The target is a DUF501 domain-containing protein from Halobacteroidaceae.

Target sequence: MKCTKRDLEILEKQLGRKPRNVVEIATRCKNTNPQVIVTSPILEKKDSVGIFPTTFWLACPELNYRISKLESKGLVQEIQDEILSDEELSRQLEEAHKNYANYRLNLVDKDRLEELKSNNYGQYKVLKDSGVGGILEFDGIKCLHTHYAHYLVDKINPVGKKVDELLVEEYGTTEIEECCVDCSSSEED

Starting nanobody, numbered sequentially along the chain rather than by an antibody scheme: EVQLVESGGGVVQPGGSLRLSCAASGFTFSRYNMSWVRQAPGKGPEWVSSVGPSGNSTLYADSVKGRFTISRDNSKNTLYLQMNSLRPEDTALYYCARDLGFVLDPFGDSDSGHSSQGTLVTVSS

The predicted pose of the binder on its target:
């Protein structure tokens, strides 16, 4: 979905600062606010390009808060141990990393990608081969927020699926009923 | 609170060497990629190098490949950059960053662990 000027205003309130490199809104909550956003992996510079391999960002403040509570309970390590001890879940995690990398790569214009391959091979390798959230090694997870954002978009992330299940167990739902910003606009009513 | 503190910068002649360090706290260091980013005077940020969580996966910008070596010591929560054969164009403020990206962070974290201080490297004859 295209990111509107209103979406950018809402994102600024959700993030507490101006968003950059927003390409589109991948998912929305029940109140139609941005939930997961897609950012460009390329930052244009005067004489070069910068790269940002994290592509899906969880914008919903309440979901971020709830997932941070799961992390504070030590669940990152528990989920990692469970996934890596199961051959099928480990395979699914590897596939999730590859899916993420392919999605990110497809956001980059092919001419720009060839330019990076020729002129900045290390940056090209990061864009091509790094996984969920840009992780370089696929046998670990860094945080639950990034995996859950990916799961909300494509449902193939086994870490994100486990997060979804834990959120339902703790809160009864993953739907956020309260509006994260002022939703008094007549268009939204 | 994520904190990253850089050190080891200084003034060196072309062809010289420096070793930068980055002390990390406030997060589980061993779970994250770590990166070095530099910003030359009047320029935007430029990615230099990244290393995976275990230290086994390394990547370098073409401009520094063969001259710089990134490493990490997870027991000390410390990231390193060994810089050899330094050139005037390596003159910059060097930052360490948690993960690979540091410019946009929708979570509102302190710039994804980016240090506001950095460490200055000046290469001049």
């Amino acid at each position: 979905m295209k990111c509107t000027k209103r979406d950018l205003e809402i994102l600024e309130k959700q993030l507490g600062r101006k968003p950059r490199n927003v390409v589109e809104i991948a998912t929305r909550c029940k109140n139609t606010n941005p939930q997961v956003i897609v950012t460009s992996p390329i930052l244009e510079k005067k004489d070069s390009v910068g790269i940002f391999p994290t592509t899906f960002w969880l914008a919903c403040p309440e979901l971020n808060y709830r997932i941070s509570k799961l992390e504070s309970k030590g669940l990152v390590q528990e989920i990692q141990d469970e996934i890596l001890s199961d051959e099928e879940l480990s395979r699914q995690l590897e596939e999730a990393h590859k899916n993420y990398a392919n999605y990110r790569l497809n956001l980059v214009d092919k001419d720009r990608l060839e330019e990076l391959k020729s002129n900045n091979y290390g940056q090209y390798k990061v864009l091509k081969d790094s996984g969920v959230g840009g992780i370089l090694e696929f046998d670990g997870i860094k945080c639950l927020h990034t995996h859950y954002a990916h799961y909300l978009v494509d449902k193939i992330n086994p870490v994100g699926k486990k997060v979804d299940e834990l959120l339902v167990e703790e809160y009864g739902t993953t739907e956020i009923e309260e509006c994260c910003v002022d939703c008094s606009s007549s268009e939204e009513d | 609170e994520v904190q990253l503190v850089e050190s080891g910068g200084g003034v060196v002649q072309p062809g010289g060497s420096l070793r930068l360090s980055c002390a990390a706290s406030g997060f589980t260091f061993s779970r994250y990629n770590m990166s070095w980013v530099r910003q030359a005077p009047g320029k935007g940020p430029e990615w230099v190098s990244s290393v995976g969580p275990s230290g086994n996966s390394t990547l370098y910008a073409d401009s520094v490949k063969g001259r710089f070596t990134i490493s990490r010591d997870n027991s000390k929560n410390t990231l390193y950059l060994q810089m050899n054969s330094l050139r005037p164009e390596d003159t910059a403020l060097y930052y360490c960053a948690r993960d690979l990206g540091f410019v946009l962070d929708p979570f509102g974290d302190s710039d994804s662990g980016h240090s506001s201080q950095g460490t200055l490297v000046t290469v001049s004859s």

All structures and effects described here are computed predictions, not measurements, and real binding may differ.

## Candidate 1: L59M, G101M and L104Y

Binding is evaluated for the binder mutations L59M, G101M and L104Y, which together are predicted to hurt it. They replace one leucine with a more flexible methionine, give a glycine a side chain and make another leucine aromatic. Neither this candidate nor the starting design can be placed reliably on the target, so contacts cannot explain the result. The starting design remains the current lead.

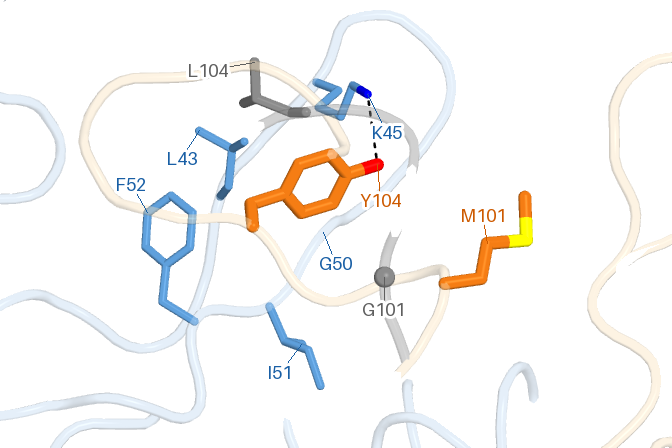
Binder mutations L104Y and G101M, with the old binder laid onto the new pose, old side chains in gray, new ones in orange and target residues including L43, I51 and F52 in blue. The close-ups each come from a single predicted structure, whose polar contacts are dashed; the description keeps to bonds found in a majority of the models.

## Candidate 2: N33I

N33I is predicted to weaken binding. The binder exchanges an amide, which can donate and accept hydrogen bonds, for a branched hydrocarbon. That polar group may matter, but the pose is uncertain both before and after, and no lost partner can be named.

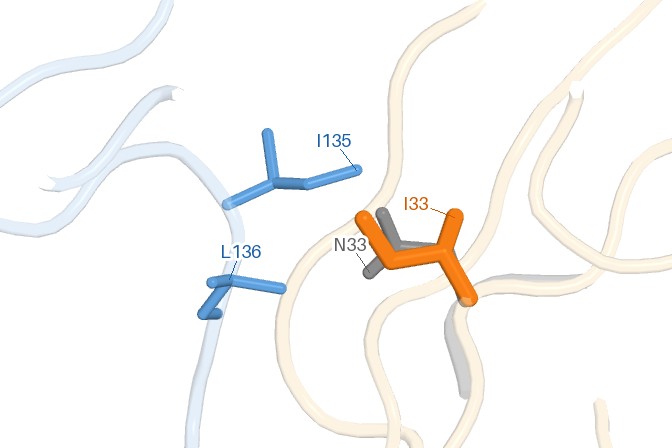
N33I beside target I135 and L136, with the old binder laid onto the new pose.

## Candidate 3: R31K

After R31K, the binder is expected to bind more loosely. Lysine keeps the positive charge but lacks arginine's flat guanidinium group and its spread of hydrogen-bond donors. Charge alone may therefore be insufficient here, although there is no dependable pose to support the inference.

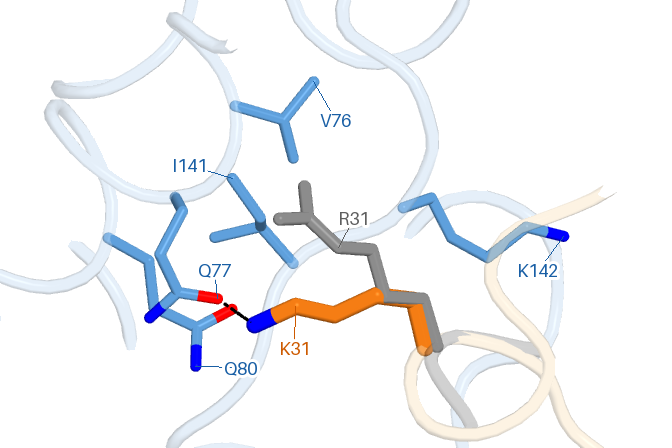
R31K with target V76, Q77, Q80, I141 and K142.

## Candidate 4: G55Y

The G55Y variant is modelled as binding less tightly than the current lead. Glycine permits backbone turns that other residues adopt with difficulty, so tyrosine might strain this binder loop. With the binding geometry unresolved, this is only a possibility.

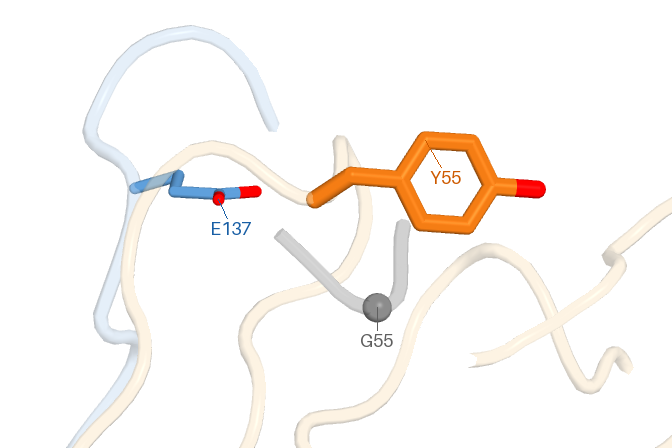
G55Y with target E137.

## Candidate 5: G52L

Taken alone, G52L is predicted to give a looser complex than the current lead. Leucine needs room where the binder previously had no side chain. Neither design settles into a trustworthy pose, so the cause remains open.

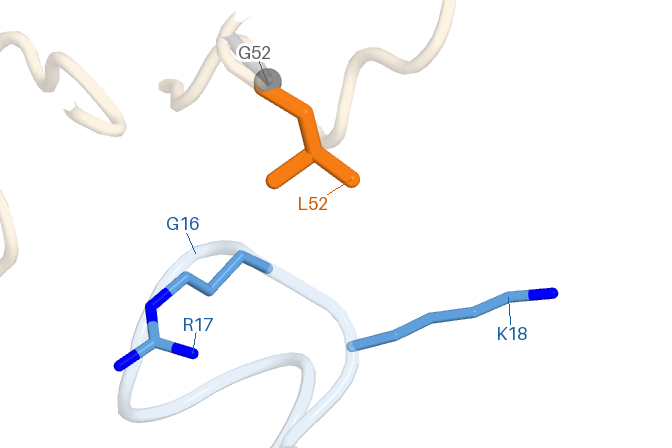
G52L near target G16, R17 and K18, with the old binder laid onto the new pose.

## Candidate 6: N33G

Predicted affinity with N33G is compromised. Once again there are no reliable contacts to compare. Since both isoleucine and glycine fall short of asparagine at binder position 33, the amide itself may be useful. The starting design is carried forward unchanged.

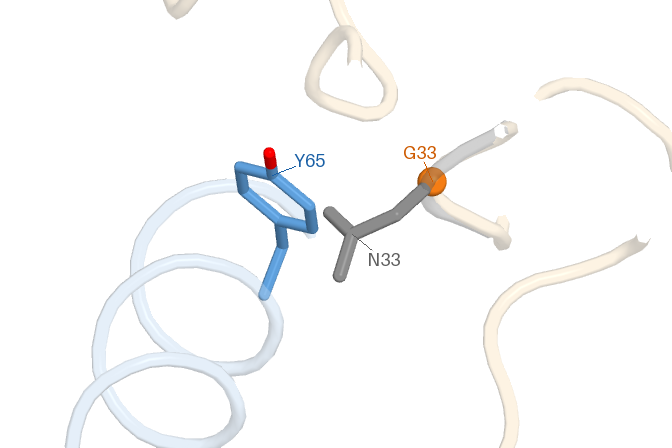
N33G and target Y65, with the old binder laid onto the new pose.

## Candidate 7: N56R

Binding is evaluated for N56R, which helps greatly in the prediction. The binder now adopts a well-defined pose. Its R56 forms a salt bridge with target D139, rests against target E137 and hydrogen-bonds to that glutamate through its own backbone.

Both acidic residues lie in a target loop. A long, positively charged side chain plausibly complements them in a way that the shorter, neutral asparagine cannot. This candidate becomes the current lead.

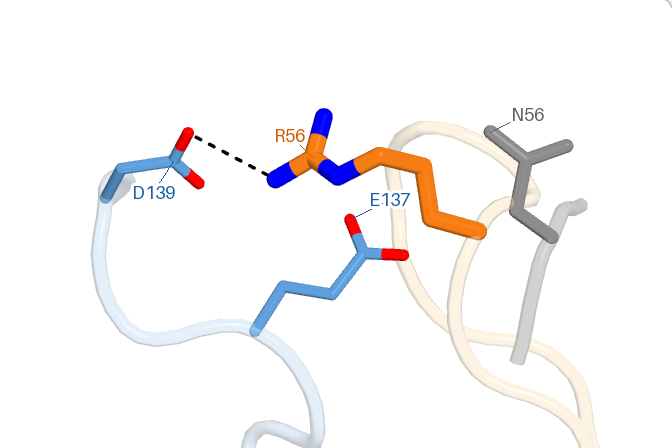
N56R with target E137 and D139.

## Candidate 8: P53V

P53V is predicted to weaken binding sharply. In the current lead, binder P53 lies against target I135 and E137, on the loop that binder R56 also engages. With valine, the pose becomes uncertain. Valine is similarly small and nonpolar, which suggests that proline's ring shape or its restraint of the backbone is what counts.

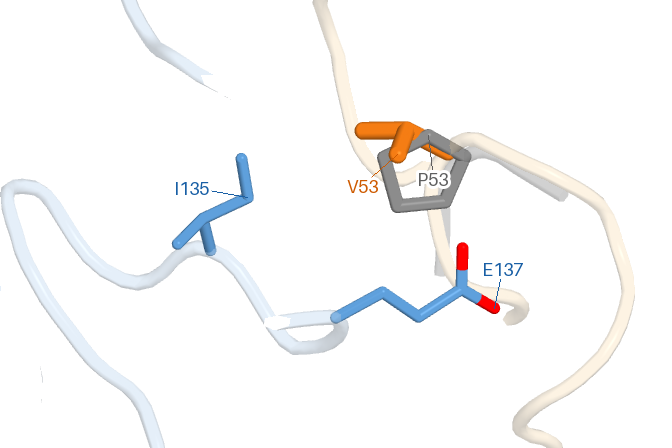
P53V with target I135 and E137.

## Candidate 9: R56Y

After R56Y, the binder is expected to bind far more loosely. Its backbone hydrogen bond to target E137 survives, but the packing against E137 and the salt bridge to target D139 disappear. Farther away, binder R31 loses its hydrogen bond to the backbone of target I141 and its contact with target K142.

Tyrosine is large and can form hydrogen bonds, but it is uncharged. Bulk and polarity appear to be poor substitutes for a cation beside this acidic loop, and R56 stays.

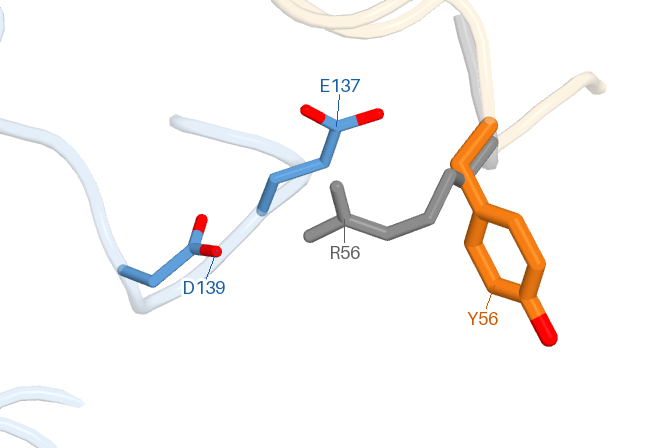
R56Y with target E137 and D139.

## Candidate 10: V51F

The V51F variant is computed to bind much less tightly than the current lead. Binder V51 only grazes target L136, yet with phenylalanine there is no longer a reliable pose. So marginal a contact does not explain the loss. The larger ring may crowd the interface or disturb the nanobody's own packing.

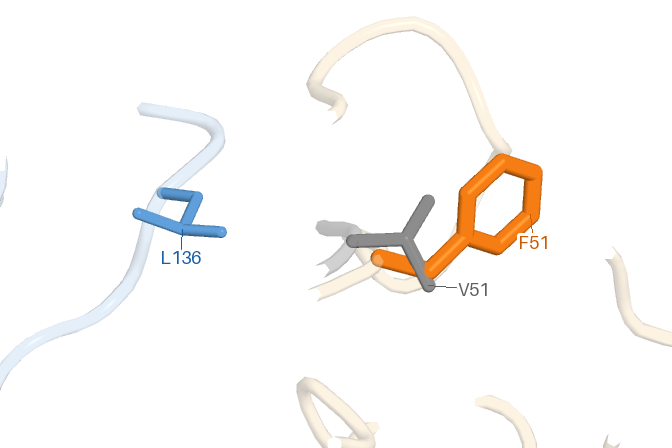
V51F with target L136.

## Candidate 11: R31K, G52S and P106L

Taken together, R31K, G52S and P106L are predicted to leave binding far weaker than in the current lead. Before the mutations, binder R31 lies against target V76, Q77 and K142, and hydrogen-bonds to Q77, Q80 and the backbone of I141. Binder G52 just brushes target L136 and E137. Binder P106 nestles against target T39, F52 and W57 and shares a backbone-to-backbone hydrogen bond with target R20.

The candidate cannot be placed with confidence. Fewer donors at position 31, crowding at 52 or a more flexible loop at 106 could each contribute, and their effects cannot be separated.

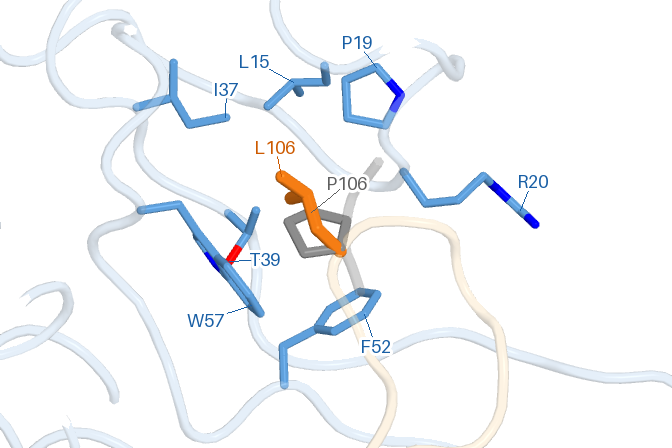
P106L among target residues including R20, T39, F52 and W57.

## Candidate 12: R31K, R56G and F102R

Predicted affinity with R31K, R56G and F102R is severely compromised. The mutations alter the hydrogen-bonding group of binder residue 31 and remove the side chain that pairs with target D139. They also introduce a charge where binder F102 meets the nonpolar target residues I51 and V126.

Each is a plausible liability, but the candidate has no dependable pose and the loss cannot be assigned to any one of them. The current lead still carries only N56R.

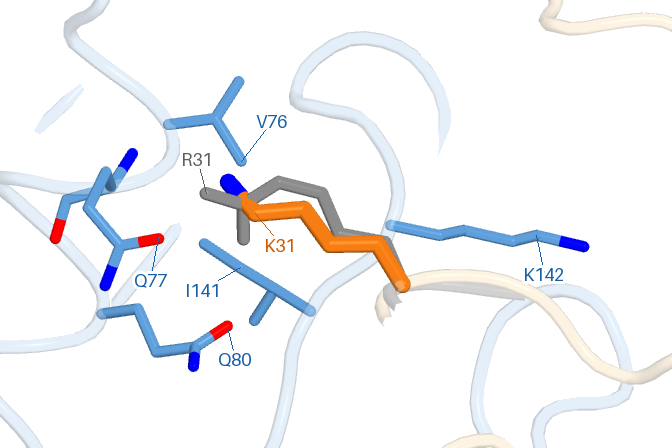
R31K with target V76, Q77, Q80, I141 and K142, the variant laid onto the earlier design's pose.

## Candidate 13: L59Y

Binding is evaluated for L59Y, which is predicted to help it greatly. Binder L59 sits against target K125, V126 and L136. Tyrosine keeps these contacts and also reaches target D129, packing against it and forming a hydrogen bond. Elsewhere, binder W47 gains contact with target V126 and binder D62 hydrogen-bonds to the backbone of target G122, while binder R31 stops packing against target Q77.

This part of the target offers a nonpolar surface with a carboxylate at its edge. Tyrosine seems suited to both, with a ring to cover the surface and a hydroxyl for the acid. L59Y joins N56R in the current lead.

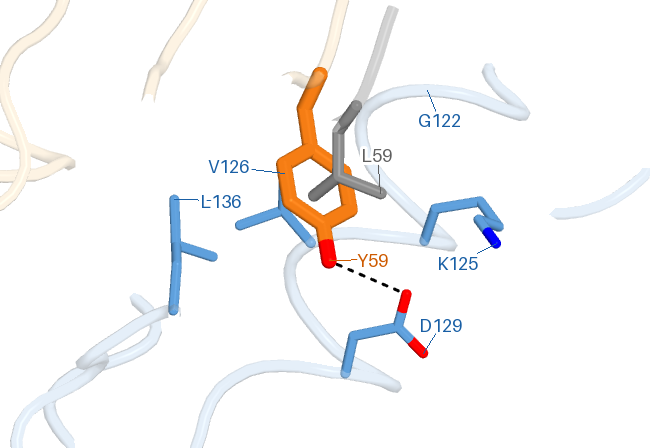
L59Y with target G122, K125, V126, D129 and L136.

## Candidate 14: R56G

R56G weakens predicted binding by a wide margin. In the current lead, binder R56 forms salt bridges with both target E137 and D139 and packs against E137. Glycine keeps only the backbone hydrogen bond to E137. In another loop, binder P106 gains contact with target I37, and binder F107 loses contact with target W57.

Asparagine, tyrosine and glycine all fare much worse than arginine at this position. The simplest inference is that the acidic loop favors a positive charge with enough reach, so arginine is retained.

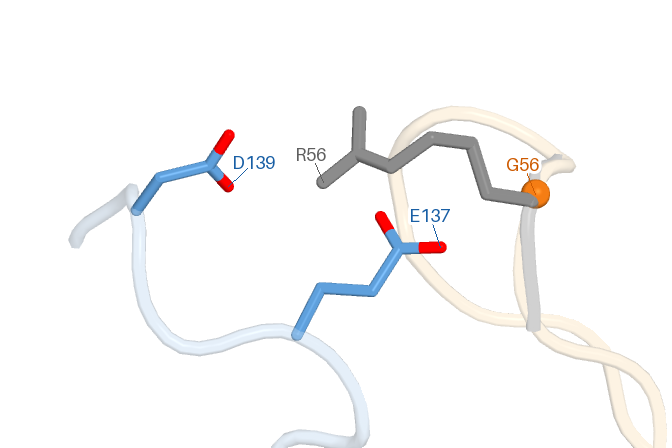
R56G with target E137 and D139.

## Candidate 15: S54R, V103W and L104W

After S54R, V103W and L104W, the binder is expected to bind more tightly. At binder position 54, arginine gives up serine's side-chain hydrogen bond to target E137 but keeps the backbone one, and it adds packing and a salt bridge with target D139. Nearby, binder R56 loses its packing and salt bridge with E137, and binder S57 loses a hydrogen bond to the same residue.

Binder W104 lies against target F52, whereas leucine met target L43. Binder W103 makes only glancing contact with target R20, where valine had no steady partner. A second arginine at D139 and the new aromatic pairing may outweigh the losses, but no mutation is isolated here. All three are carried forward.

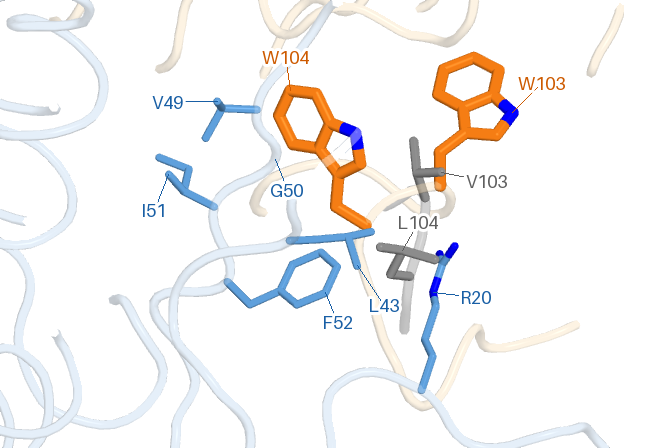
L104W and V103W with target residues including R20, L43, I51 and F52.

## What the target favors

The best design overall is candidate 15, which differs from the start by S54R, N56R, L59Y, V103W and L104W. Its interface is modelled with confidence, and it is predicted to bind far better than the starting nanobody.

Final sequence: EVQLVESGGGVVQPGGSLRLSCAASGFTFSRYNMSWVRQAPGKGPEWVSSVGPRGRSTYYADSVKGRFTISRDNSKNTLYLQMNSLRPEDTALYYCARDLGFWWDPFGDSDSGHSSQGTLVTVSS

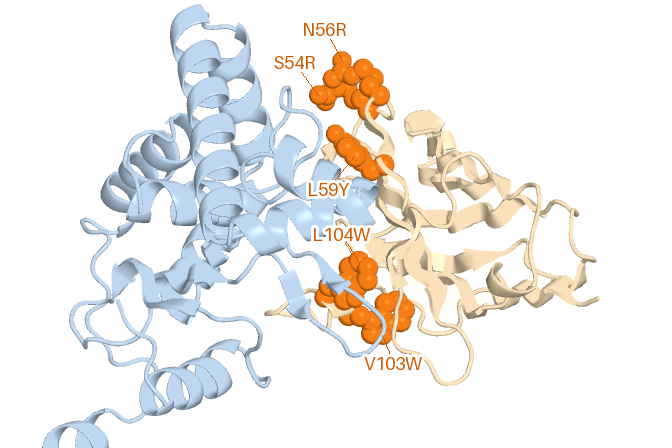
The whole final complex, with the target in pale blue, the binder in pale orange and side chains that differ from the start as orange spheres.

The predictions favor positive charge beside the target's acidic loop. Arginine at binder position 56 has the strongest support, and binder R54 joins it at target D139, while the backbones of binder residues 54, 56 and 57 hydrogen-bond to target E137. Along the same loop, the predictions prefer proline at binder position 53, against target I135 and E137, and asparagine at 33, which hydrogen-bonds to the backbone of target G134 and L136.

The other well-supported preference is tyrosine at binder position 59, covering target K125, V126 and L136 while hydrogen-bonding to D129. Binder W47 and D62 extend this patch toward target N120 through Q123. Target K142 is met by packing from binder R31 and Y32 and a salt bridge from binder D99.

Nonpolar and aromatic side chains appear to suit the remaining surface, although no single mutation tests this. Binder L100 meets target I51 and P53, and binder W104, P106 and F107 together cover target F52, W57, T39, I37 and L15.

The predictions disfavor the neutral replacements tried at binder position 56, valine at 53 and phenylalanine at 51. On the weaker evidence of uncertain poses, they also disfavor bulky residues in place of binder G52 or G55, loss of the amide at 33 and lysine at 31. The binder mutations G101M, F102R and P106L appear only in losing combinations, so they call for caution, but their individual effects are unknown.